Fitting an Antibody to a Cupin Surface: Problems and Solutions

How can one binding surface satisfy oily, basic and acidic groups at once? The target, Cupin 2 conserved barrel domain-containing protein from Mucorales, poses that problem. Its site sets proline, leucine and isoleucine beside histidines, a few basic side chains and many acidic ones. An antibody must cover the oily parts and answer the charges without bringing like charges together.

The binder is an antibody Fv with a heavy and a light chain, numbered sequentially along each chain as shown. The structures are computed, and so is each verdict on binding, which rests on how a structure prediction model rates the interface; nothing here is measured.

Target sequence: MISSTSSVSSSVSKATSTADQYTPIPHFPACLGGEWKNIIKTPYLKTTMKFRAGTSLPPHHFPTMSRITVLSGSMQIDDLQTSQAYILSQSEDCVIPALLVHEIQFLENVEFEFELNSKDMIIYWDFEER
Starting design: VH: EVQLVESGGGLVQPKGSLKLSCAASGFTFSAFYMNWVRQAPGKGLEWVARIKVKIRNYVTYYADSVKDRFTISRDDSQSMLYLQMNNLKTEDTAMYYCVRPGFYYWGQGTSVTVSS VL: DIQMTQSPASLSASVGETVTITCRASGNIDYELAWFQQKQGKSPQLLVYNADFLEDGVPSRFSGSGSGTQYSLKINSLQPEDFGSYYCQHHFRLPWTFGGGTKLEIK

Modelled complex:
Amino acid sequence: MISSTSSVSSSVSKATSTADQYTPIPHFPACLGGEWKNIIKTPYLKTTMKFRAGTSLPPHHFPTMSRITVLSGSMQIDDLQTSQAYILSQSEDCVIPALLVHEIQFLENVEFEFELNSKDMIIYWDFEER
Amino acid sequence: EVQLVESGGGLVQPKGSLKLSCAASGFTFSAFYMNWVRQAPGKGLEWVARIKVKIRNYVTYYADSVKDRFTISRDDSQSMLYLQMNNLKTEDTAMYYCVRPGFYYWGQGTSVTVSS
Amino acid sequence: DIQMTQSPASLSASVGETVTITCRASGNIDYELAWFQQKQGKSPQLLVYNADFLEDGVPSRFSGSGSGTQYSLKINSLQPEDFGSYYCQHHFRLPWTFGGGTKLEIK
């Protein structure tokens, strides 16, 4: 079950001198267009991501819990196990449980904080054929 | 801390069978895809098999070299990964490693020798 | 399937030298490349993942680079503990495939 709460952005430490520039997200197919910055891995992954309006992430899950906190724009998270949809706008957040299959629609150009309860990006895409 | 410990290797004759085990600890085993990778003596590394998780129906994948002879399986309640190897050939002689993807945690390996 | 061509197969170098090992993929692997070090009699150990991210605890004299189909591992100021075998591996799709390896020896 996806849950969301009203919250404020948390303070995070910067990782490197290039940390404030967006680069492609590893483990995402290039056609999805996502970029990330401000990558912190201690104790767990925390990063800022951006996606363009009208793009989407196909069905996927994570092996650990994650959290999304929207900084600007809006996005829709579709829980594919319950068929419920959740729309997040600026300052809203949600927790996505481990093993929950979901997809994401980016309704506006969006910037959000992403936290994963793992040091590194681990994502399992539905479309992974092998 | 993540630990992967393989066992069950040994000496076996061609066309024989052997079952390898990997005991996992230090992470929620049931949430991760798992792999076997092997290395023939003095040779490079070869991926052997992958098994997904319960919400992906435990779907399996195999290298062409082992397809229809090897079966990967898991027991999430015991945090165990298995590789059932049937109809073994001399070219299956290798050190076999249990591997968790993402961070590529490797066990110490278990040695399999297929010899007449 | 994507094949990895690793070069050189062997390399002789002195302590303090800088060396570069390269891998070429037969198709785009979009930074999904790892570098491993293997000491004789031991399991492979991760050095670099996603082409240029250094694994925790790996000395900063190691660095990875590359994009598309061309990737490199650079080792600055070689130390005695750096001698051994090195492998690249793509994790872009199954099957995972590995480079043929580079044996790094003391000159």

Problem: The first trial combines heavy I55M with light Y49Q and L94F. Heavy Ile55 rests against the target's His61 and Leu99. Light Tyr49 hydrogen-bonds to the target's Lys41 and Asp120, and light Leu94 lies on its Arg130, with a backbone hydrogen bond. Does the binder now attach to the target better than before?

Solution: No, it is predicted to attach far less well, and the starting design stays the best so far. The model finds no trustworthy placement for the variant, so there are no new contacts to explain the drop or divide the blame.

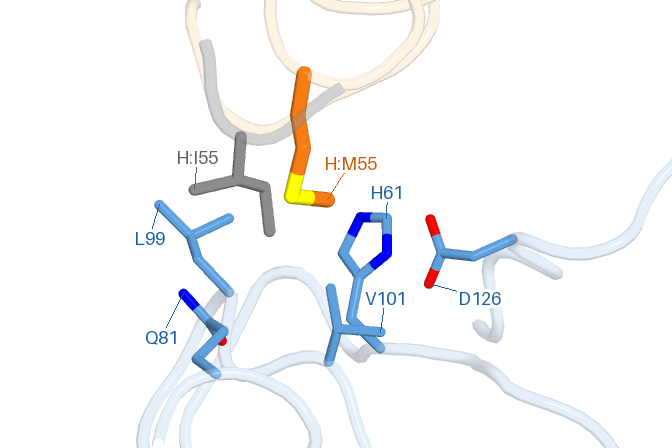
Close-up of heavy I55M, with the old side chain gray, the new one orange and target residues including His61, Leu99 and Val101 blue. Each close-up shows one of several predicted models, with close polar atoms joined by dashes; the description keeps to bonds found in a majority of the models.

Problem: This trial makes one substitution, heavy G102E. Gly102, in the third heavy-chain loop, makes only slight contact with the target's Ile122. Is the variant a weaker or stronger partner for the target?

Solution: Stronger, by prediction, and G102E is carried forward. Glu102 now lies against Ile122, though the pose shifts and heavy Lys52 loses its hydrogen bond to the backbone of the target's Glu128. Probably the longer side chain supplies contact surface that glycine lacks.

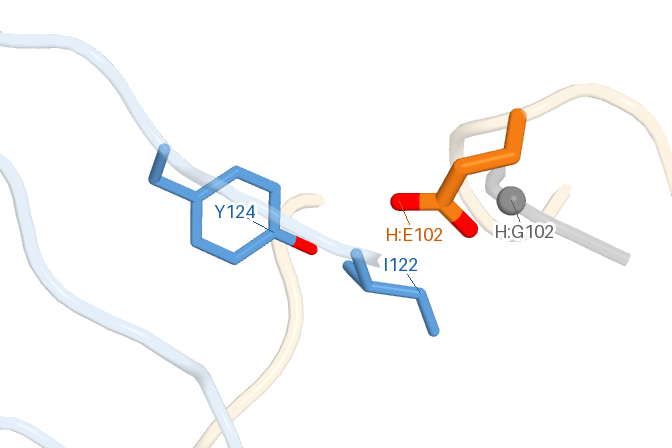
Close-up of heavy G102E with the target's Ile122 and Tyr124.

Problem: Heavy I55F, P101E and Y104H are tried together. Ile55 covers the target's His61 and Leu99, Pro101 just grazes its Tyr124, and Tyr104 rests on its Asp120. Would you call the result a stronger or weaker binder?

Solution: Weaker, the model expects, so the best design so far is unchanged. Phe55 reaches the target's Val101 as well, Glu101 still only grazes Tyr124, and His104 adds a hydrogen bond to Asp120. Heavy Glu102 also gains one to the target's His27. But the pose shifts, and heavy Tyr33 and Arg56 both lose their hold on His61, which may outweigh the gains.

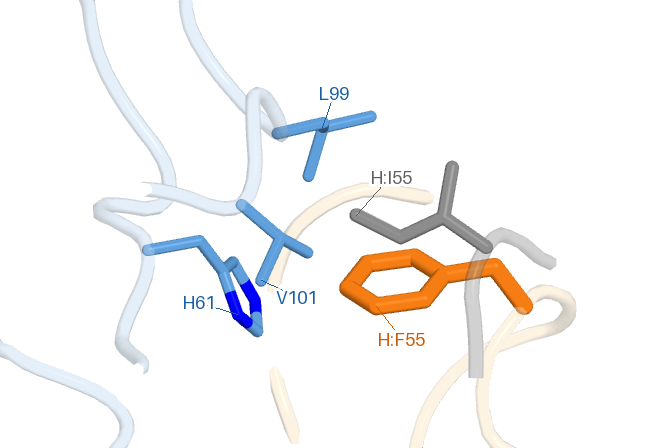
Close-up of heavy I55F with the target's His61, Leu99 and Val101.

Problem: Next come heavy Y33W and light Y49P. Heavy Tyr33 lies against the target's His61 and Tyr124 and makes a backbone hydrogen bond to Tyr124. Light Tyr49 hydrogen-bonds to the target's Lys41. Would this pair be a step backward for the binder?

Solution: Yes, predicted binding worsens greatly, and neither substitution is kept. Trp33 keeps its contacts with Tyr124 but not His61, and Pro49 merely skims Lys41 and Asp120. Light Tyr31, Glu32 and His91 gain target contacts while light Asn50 loses its hold on His27. One likely factor is that proline's side chain cannot hydrogen-bond to Lys41, but the two effects cannot be separated.

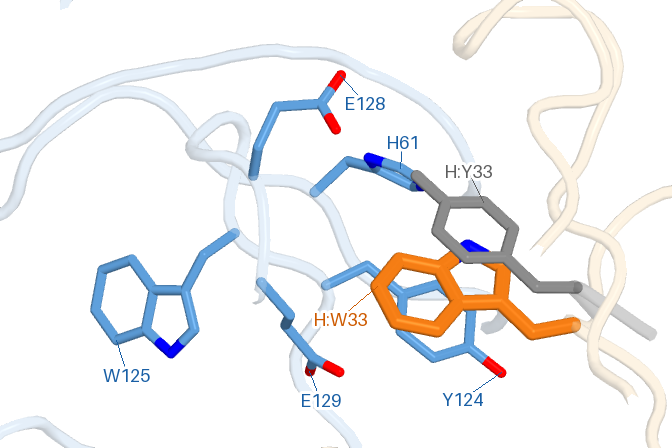
Close-up of heavy Y33W with target residues including His61, Tyr124 and Glu128.

Problem: Heavy F32R and R56K are joined by light Y49F. Heavy Phe32 covers the target's Pro63. Heavy Arg56 holds its His61 by packing and a hydrogen bond, and its Asp126 by a salt bridge. Light Tyr49 hydrogen-bonds to Lys41. Do these changes leave the binding affinity intact?

Solution: No, predicted affinity drops sharply, and the best design so far stands. The variant has no reliable pose, so its contacts are unknown. A charged arginine in place of an oily ring beside proline may be part of the trouble, but the trial cannot show it.

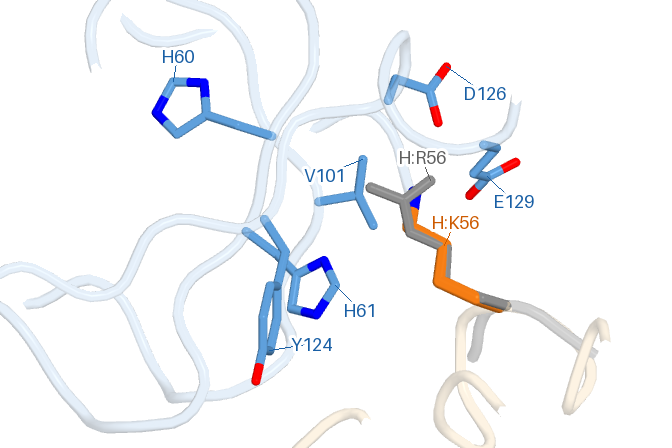
Close-up of heavy R56K, the variant laid onto the earlier design's pose, with target residues including His61, Tyr124 and Asp126.

Problem: This trial sets heavy F32Y beside heavy R56N and E102H. Phe32 touches the target's Pro63, Arg56 grips His61 and Asp126, and Glu102 rests on Ile122. Does the binder attach better with all three?

Solution: No, much less well according to the model, and none is carried forward. Tyr32 still covers Pro63, and His102 meets both Ile122 and Tyr124. Asn56, however, retains only a hydrogen bond to Asp126. Being uncharged, asparagine cannot form arginine's salt bridge, a plausible cause of at least some of the loss.

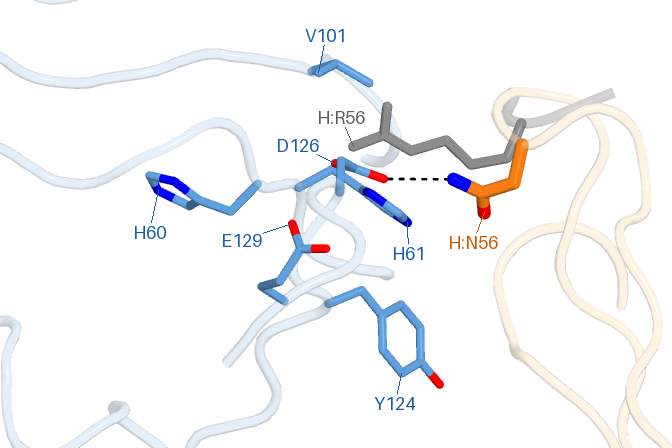
Close-up of heavy R56N with target residues including His61, Tyr124 and Asp126.

Problem: Heavy F32D and Y33K are combined with light N50R. Phe32 sits on the target's Pro63, and Tyr33 on its His61 and Tyr124, with a backbone hydrogen bond to the latter. Light Asn50 touches Pro26 and His27 and hydrogen-bonds to His27. Is this a weaker or stronger partner?

Solution: Much weaker, it is predicted, and the best design so far remains. No dependable pose emerges. Two aromatic rings give way to charged chains at an oily part of the site, which may be poorly suited to them, though light N50R could also contribute.

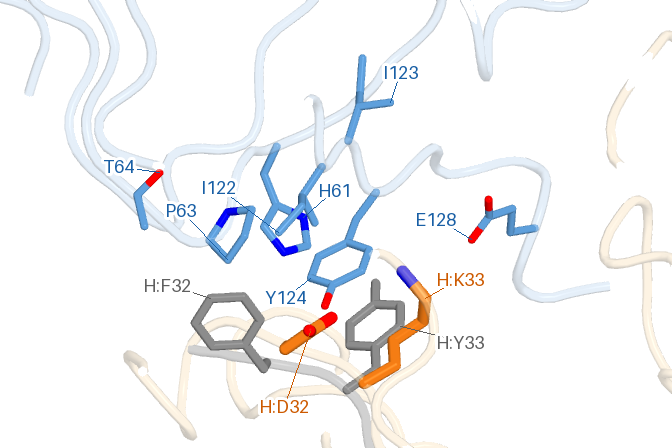
Close-up of heavy Y33K and F32D, the variant laid onto the earlier design's pose, with target residues including His61, Pro63 and Tyr124.

Problem: Heavy Y104H returns, this time with light D30N. Tyr104 lies on the target's Asp120, while light Asp30 has only marginal contact with its Phe28 and Ala30. Is the result a stronger or weaker binder?

Solution: Neither; predicted binding is comparable to before, and the pair is not carried forward. His104 still covers Asp120 and adds a hydrogen bond, while Asn30 grazes Pro24 and Ala30. In the shifted pose, heavy Arg50 and light Leu94 reach the target's Glu129, and light Tyr31 reaches Pro24. Histidine, both aromatic and polar, seems able to stand in for tyrosine here.

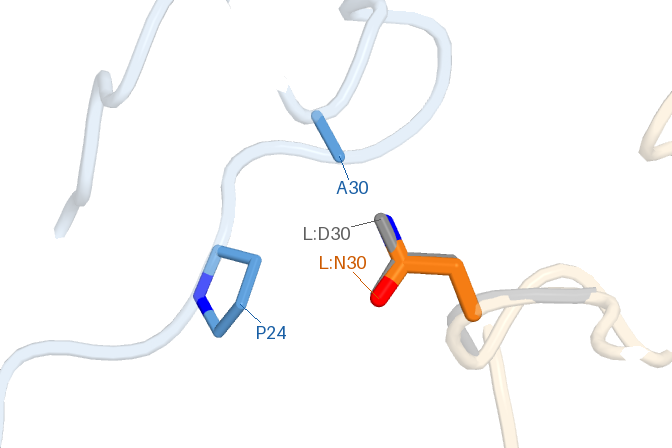
Close-up of light D30N, the old binder laid onto the new pose, with the target's Pro24 and Ala30.

Problem: Heavy R56N and Y104T are made with light N50G. Arg56 holds the target's His61 and Asp126, Tyr104 rests on Asp120, and light Asn50 contacts Pro26 and His27. Would this be a step backward?

Solution: Yes, a large one by prediction, and the best design so far is kept. Asn56 retains only its hydrogen bond to Asp126, Thr104 has no lasting target contact, and Gly50 just brushes Pro26 and His27. All three new side chains are smaller, so lost contact is a reasonable explanation for the group.

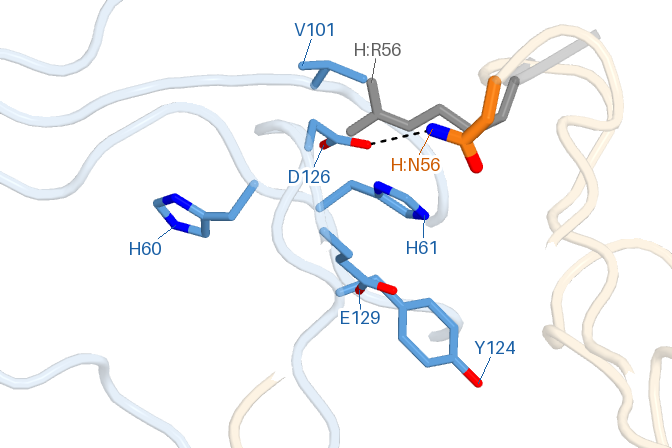
Close-up of heavy R56N with target residues including His61, Tyr124 and Asp126.

Problem: Three neighbours in the first heavy-chain loop change together: A31I, F32P and Y33F. Ala31 touches the target's Pro63 and Leu99, Phe32 touches Pro63, and Tyr33 meets His61 and Tyr124, with a backbone hydrogen bond to Tyr124. Is binding affinity left intact?

Solution: No, the model expects a steep fall, and all three are dropped. It gives no firm placement, so the contacts cannot say which substitution matters most. Replacing Phe32 with proline does remove an aromatic ring from the interface.

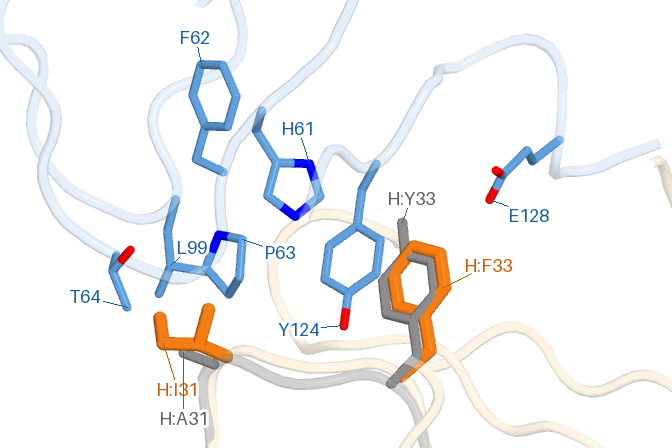
Close-up of heavy A31I and Y33F, the variant laid onto the earlier design's pose, with target residues including His61, Pro63 and Leu99.

Problem: Heavy R56H and E102Q are paired with light F53Y. Arg56 bridges to the target's Asp126 and holds His61, Glu102 lies on Ile122, and light Phe53 rests against the target's Trp36. Does the binder attach better after these changes?

Solution: No, far less well in the prediction, and the best design so far does not change. The new pose is too uncertain to read. Histidine usually carries less positive charge than arginine, so a weaker answer to Asp126 is possible but unproven.

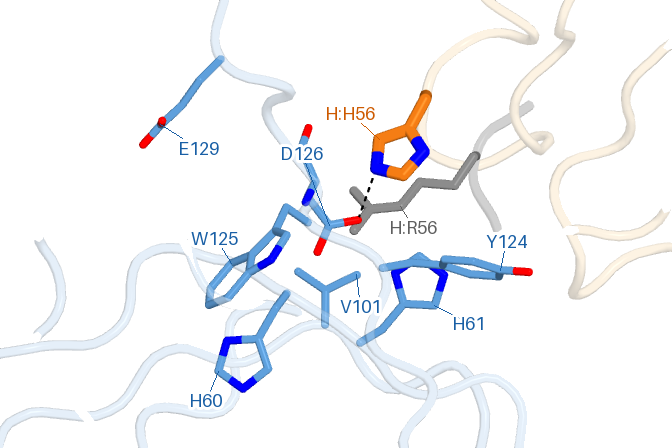
Close-up of heavy R56H with target residues including His61, Trp125 and Asp126.

Problem: Light E55A is tried alone. Glu55, in the second light-chain loop, has no steady contact with the target. Is the variant weaker or stronger?

Solution: Weaker, it is predicted, so Glu55 stays. Ala55 touches nothing on the target either, and light Tyr49 even gains a hydrogen bond to the target's Asp120. The drop belongs to this substitution, but the contacts do not explain it.

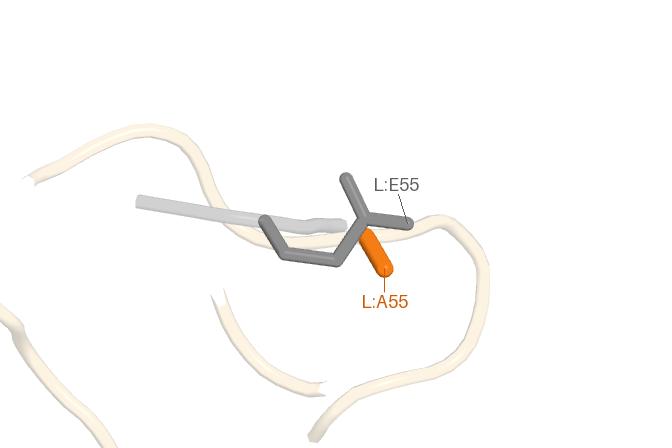
Close-up of light E55A, where no target residue is close enough to be drawn.

Problem: Heavy F32Y is tried again, now with heavy R100G and light Y31N. Phe32 covers the target's Pro63; heavy Arg100 and light Tyr31 have no steady target contact. Would the result be a stronger or weaker binder?

Solution: Stronger, by the model's estimate, and all three are carried forward. Tyr32 touches Ile122 as well as Pro63, while Gly100 and Asn31 stay clear of the target. The pose shifts: heavy Tyr104 also meets Ile122, and heavy Arg50 and light Leu94 meet Glu129, but heavy Ala31 loses Leu99 and light Asn50 loses His27. Wider cover over Ile122 may help, though credit cannot be divided.

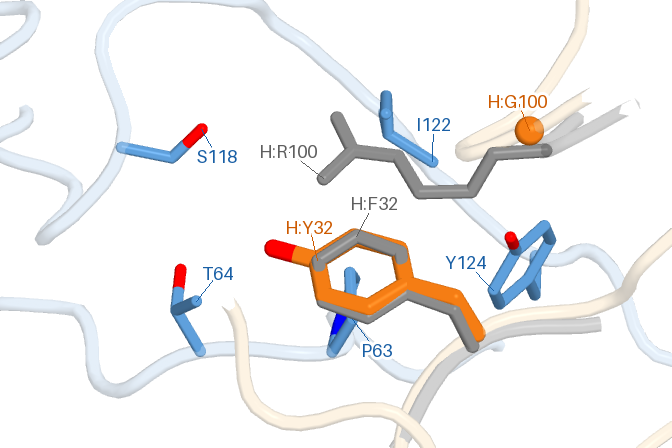
Close-up of heavy F32Y and R100G with target residues including Pro63, Ile122 and Tyr124.

Problem: Heavy R50N and E102D come next. Arg50 forms a salt bridge with the target's Glu129 and lies against it. Glu102 covers Ile122 and hydrogen-bonds to Tyr124. Is this pair a step backward?

Solution: Yes, predicted binding falls heavily, and the best design so far holds. Asn50 has no steady target contact; Asp102 keeps Tyr124 but not Ile122. Heavy Ala31 regains Leu99 and Arg56 gains a hydrogen bond to the backbone of Trp125, but Arg56 and Tyr33 both lose His61. Uncharged asparagine cannot replace the salt bridge to Glu129, a likely part of the loss.

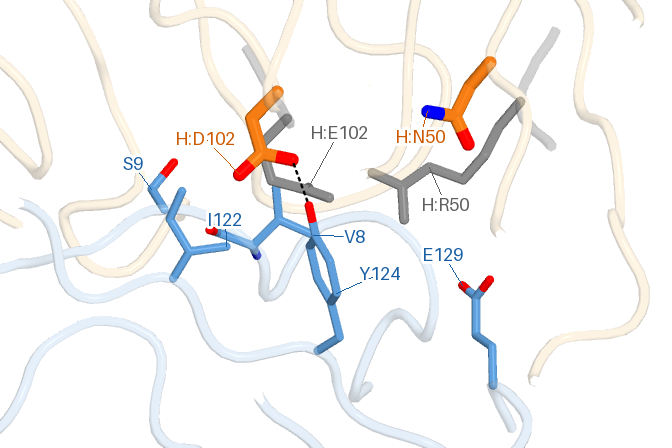
Close-up of heavy E102D and R50N with target residues including Ile122, Tyr124 and Glu129.

Problem: Heavy Y104N is made with light R93K. Tyr104 rests on the target's Asp120 and Ile122, and light Arg93 grazes Glu129. Does this leave binding affinity intact?

Solution: Yes, predicted affinity is about unchanged, and the pair is not carried forward. Asn104 hydrogen-bonds to Asp120, and Lys93 grazes Arg130. Light Glu32 trades a hydrogen bond to His27 for a salt bridge with Arg130, which light Phe92 also touches. Heavy Glu102 gains Tyr124, while heavy Arg50 loses its packing against Glu129 and heavy Tyr61 its hydrogen bond to Glu128. Gains and losses may roughly cancel.

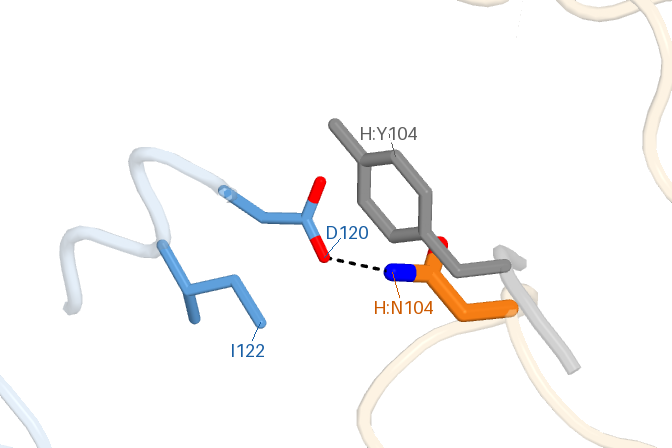
Close-up of heavy Y104N with the target's Asp120 and Ile122.

Problem: Heavy R50H is tried with light E55D. Arg50 pairs with the target's Glu129, while light Glu55 sits near Asp120, a like charge. Does the binder attach better than before?

Solution: No, it is predicted to attach less well, and both substitutions are left behind. Neither His50 nor Asp55 has steady target contact. Heavy Ala31 gains Leu99 and Arg56 gains the backbone of Trp125, but Arg56 and Tyr33 again lose His61. Losing the charge pairing with Glu129 probably costs more than easing the repulsion near Asp120 returns.

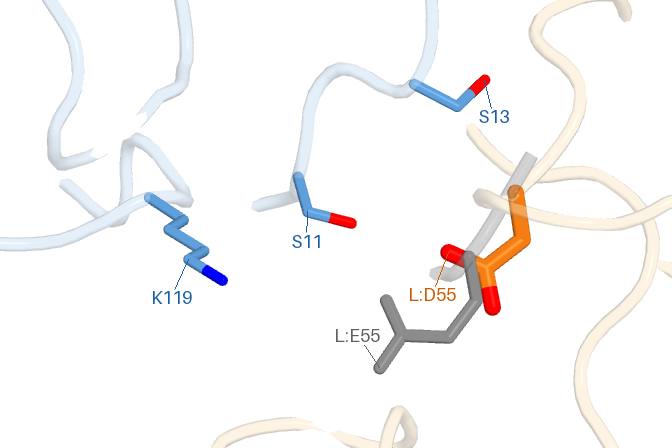
Close-up of light E55D with the target's Ser11, Ser13 and Lys119.

Problem: Light Y49E and W96Y are tried together. Tyr49 hydrogen-bonds to the target's Lys41, and Trp96 has no steady target contact. Is the variant a weaker or stronger partner?

Solution: Stronger, the model predicts, and both are carried forward. Glu49 forms a salt bridge with Lys41, despite lying near the like-charged Asp120, and Tyr96 hydrogen-bonds to Glu129. Heavy Glu102 also touches Tyr124, while heavy Arg50 loses its packing against Glu129 but keeps the salt bridge. Opposite charges at Lys41 offer a sensible reason, though the two substitutions are not separated.

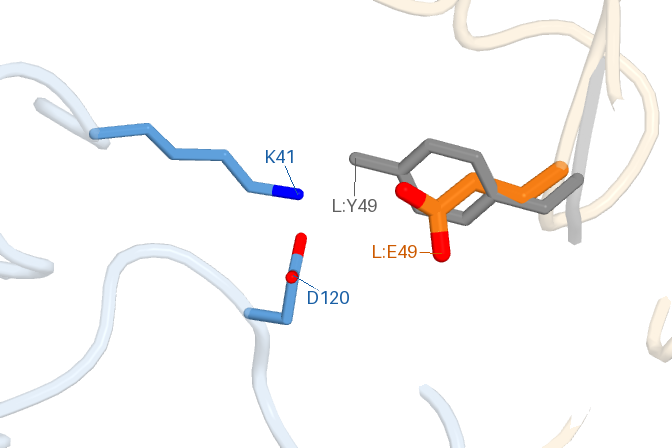
Close-up of light Y49E with the target's Lys41 and Asp120.

The overall best is this last design, which carries heavy F32Y, R100G and G102E and light Y31N, Y49E and W96Y. It is predicted to bind far better than the starting design.

Final design: VH: EVQLVESGGGLVQPKGSLKLSCAASGFTFSAYYMNWVRQAPGKGLEWVARIKVKIRNYVTYYADSVKDRFTISRDDSQSMLYLQMNNLKTEDTAMYYCVGPEFYYWGQGTSVTVSS VL: DIQMTQSPASLSASVGETVTITCRASGNIDNELAWFQQKQGKSPQLLVENADFLEDGVPSRFSGSGSGTQYSLKINSLQPEDFGSYYCQHHFRLPYTFGGGTKLEIK

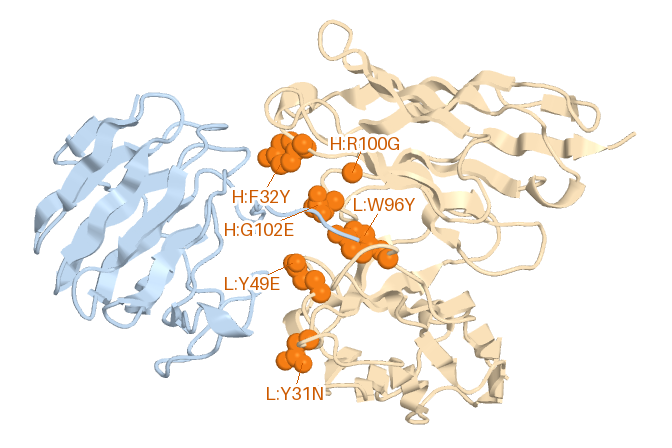
The whole final complex, target pale blue and binder pale orange, with side chains that differ from the start as orange spheres.

What does this target want from a binder? The predictions favor positive charge facing its acidic edge. Heavy Arg56 serves Asp126 and His61, and heavy Arg50 serves Glu129; every trial replacing either one lost ground, though always alongside other substitutions. They also favor an aromatic residue at heavy 32, over Pro63 and Ile122, and tyrosine at heavy 33, against His61 and Tyr124. Heavy Ile55 suits His61 and Leu99, and neither methionine nor phenylalanine appeared in a winning group there.

Heavy Glu102 has the clearest support, since it gained alone; aspartate, glutamine and histidine appeared there only in losing groups. At light 49, glutamate fits Lys41 and came with a gain, while glutamine, proline and phenylalanine came with losses. Light Glu55 is worth keeping, for reasons the contacts do not reveal. Heavy 104 is more forgiving: histidine and asparagine each appeared in a trial that held level, while threonine, which lost contact, fell with its group.

What is best avoided is charge at heavy 32, short or uncharged replacements for the two arginines, and any gain that costs the grip on His61.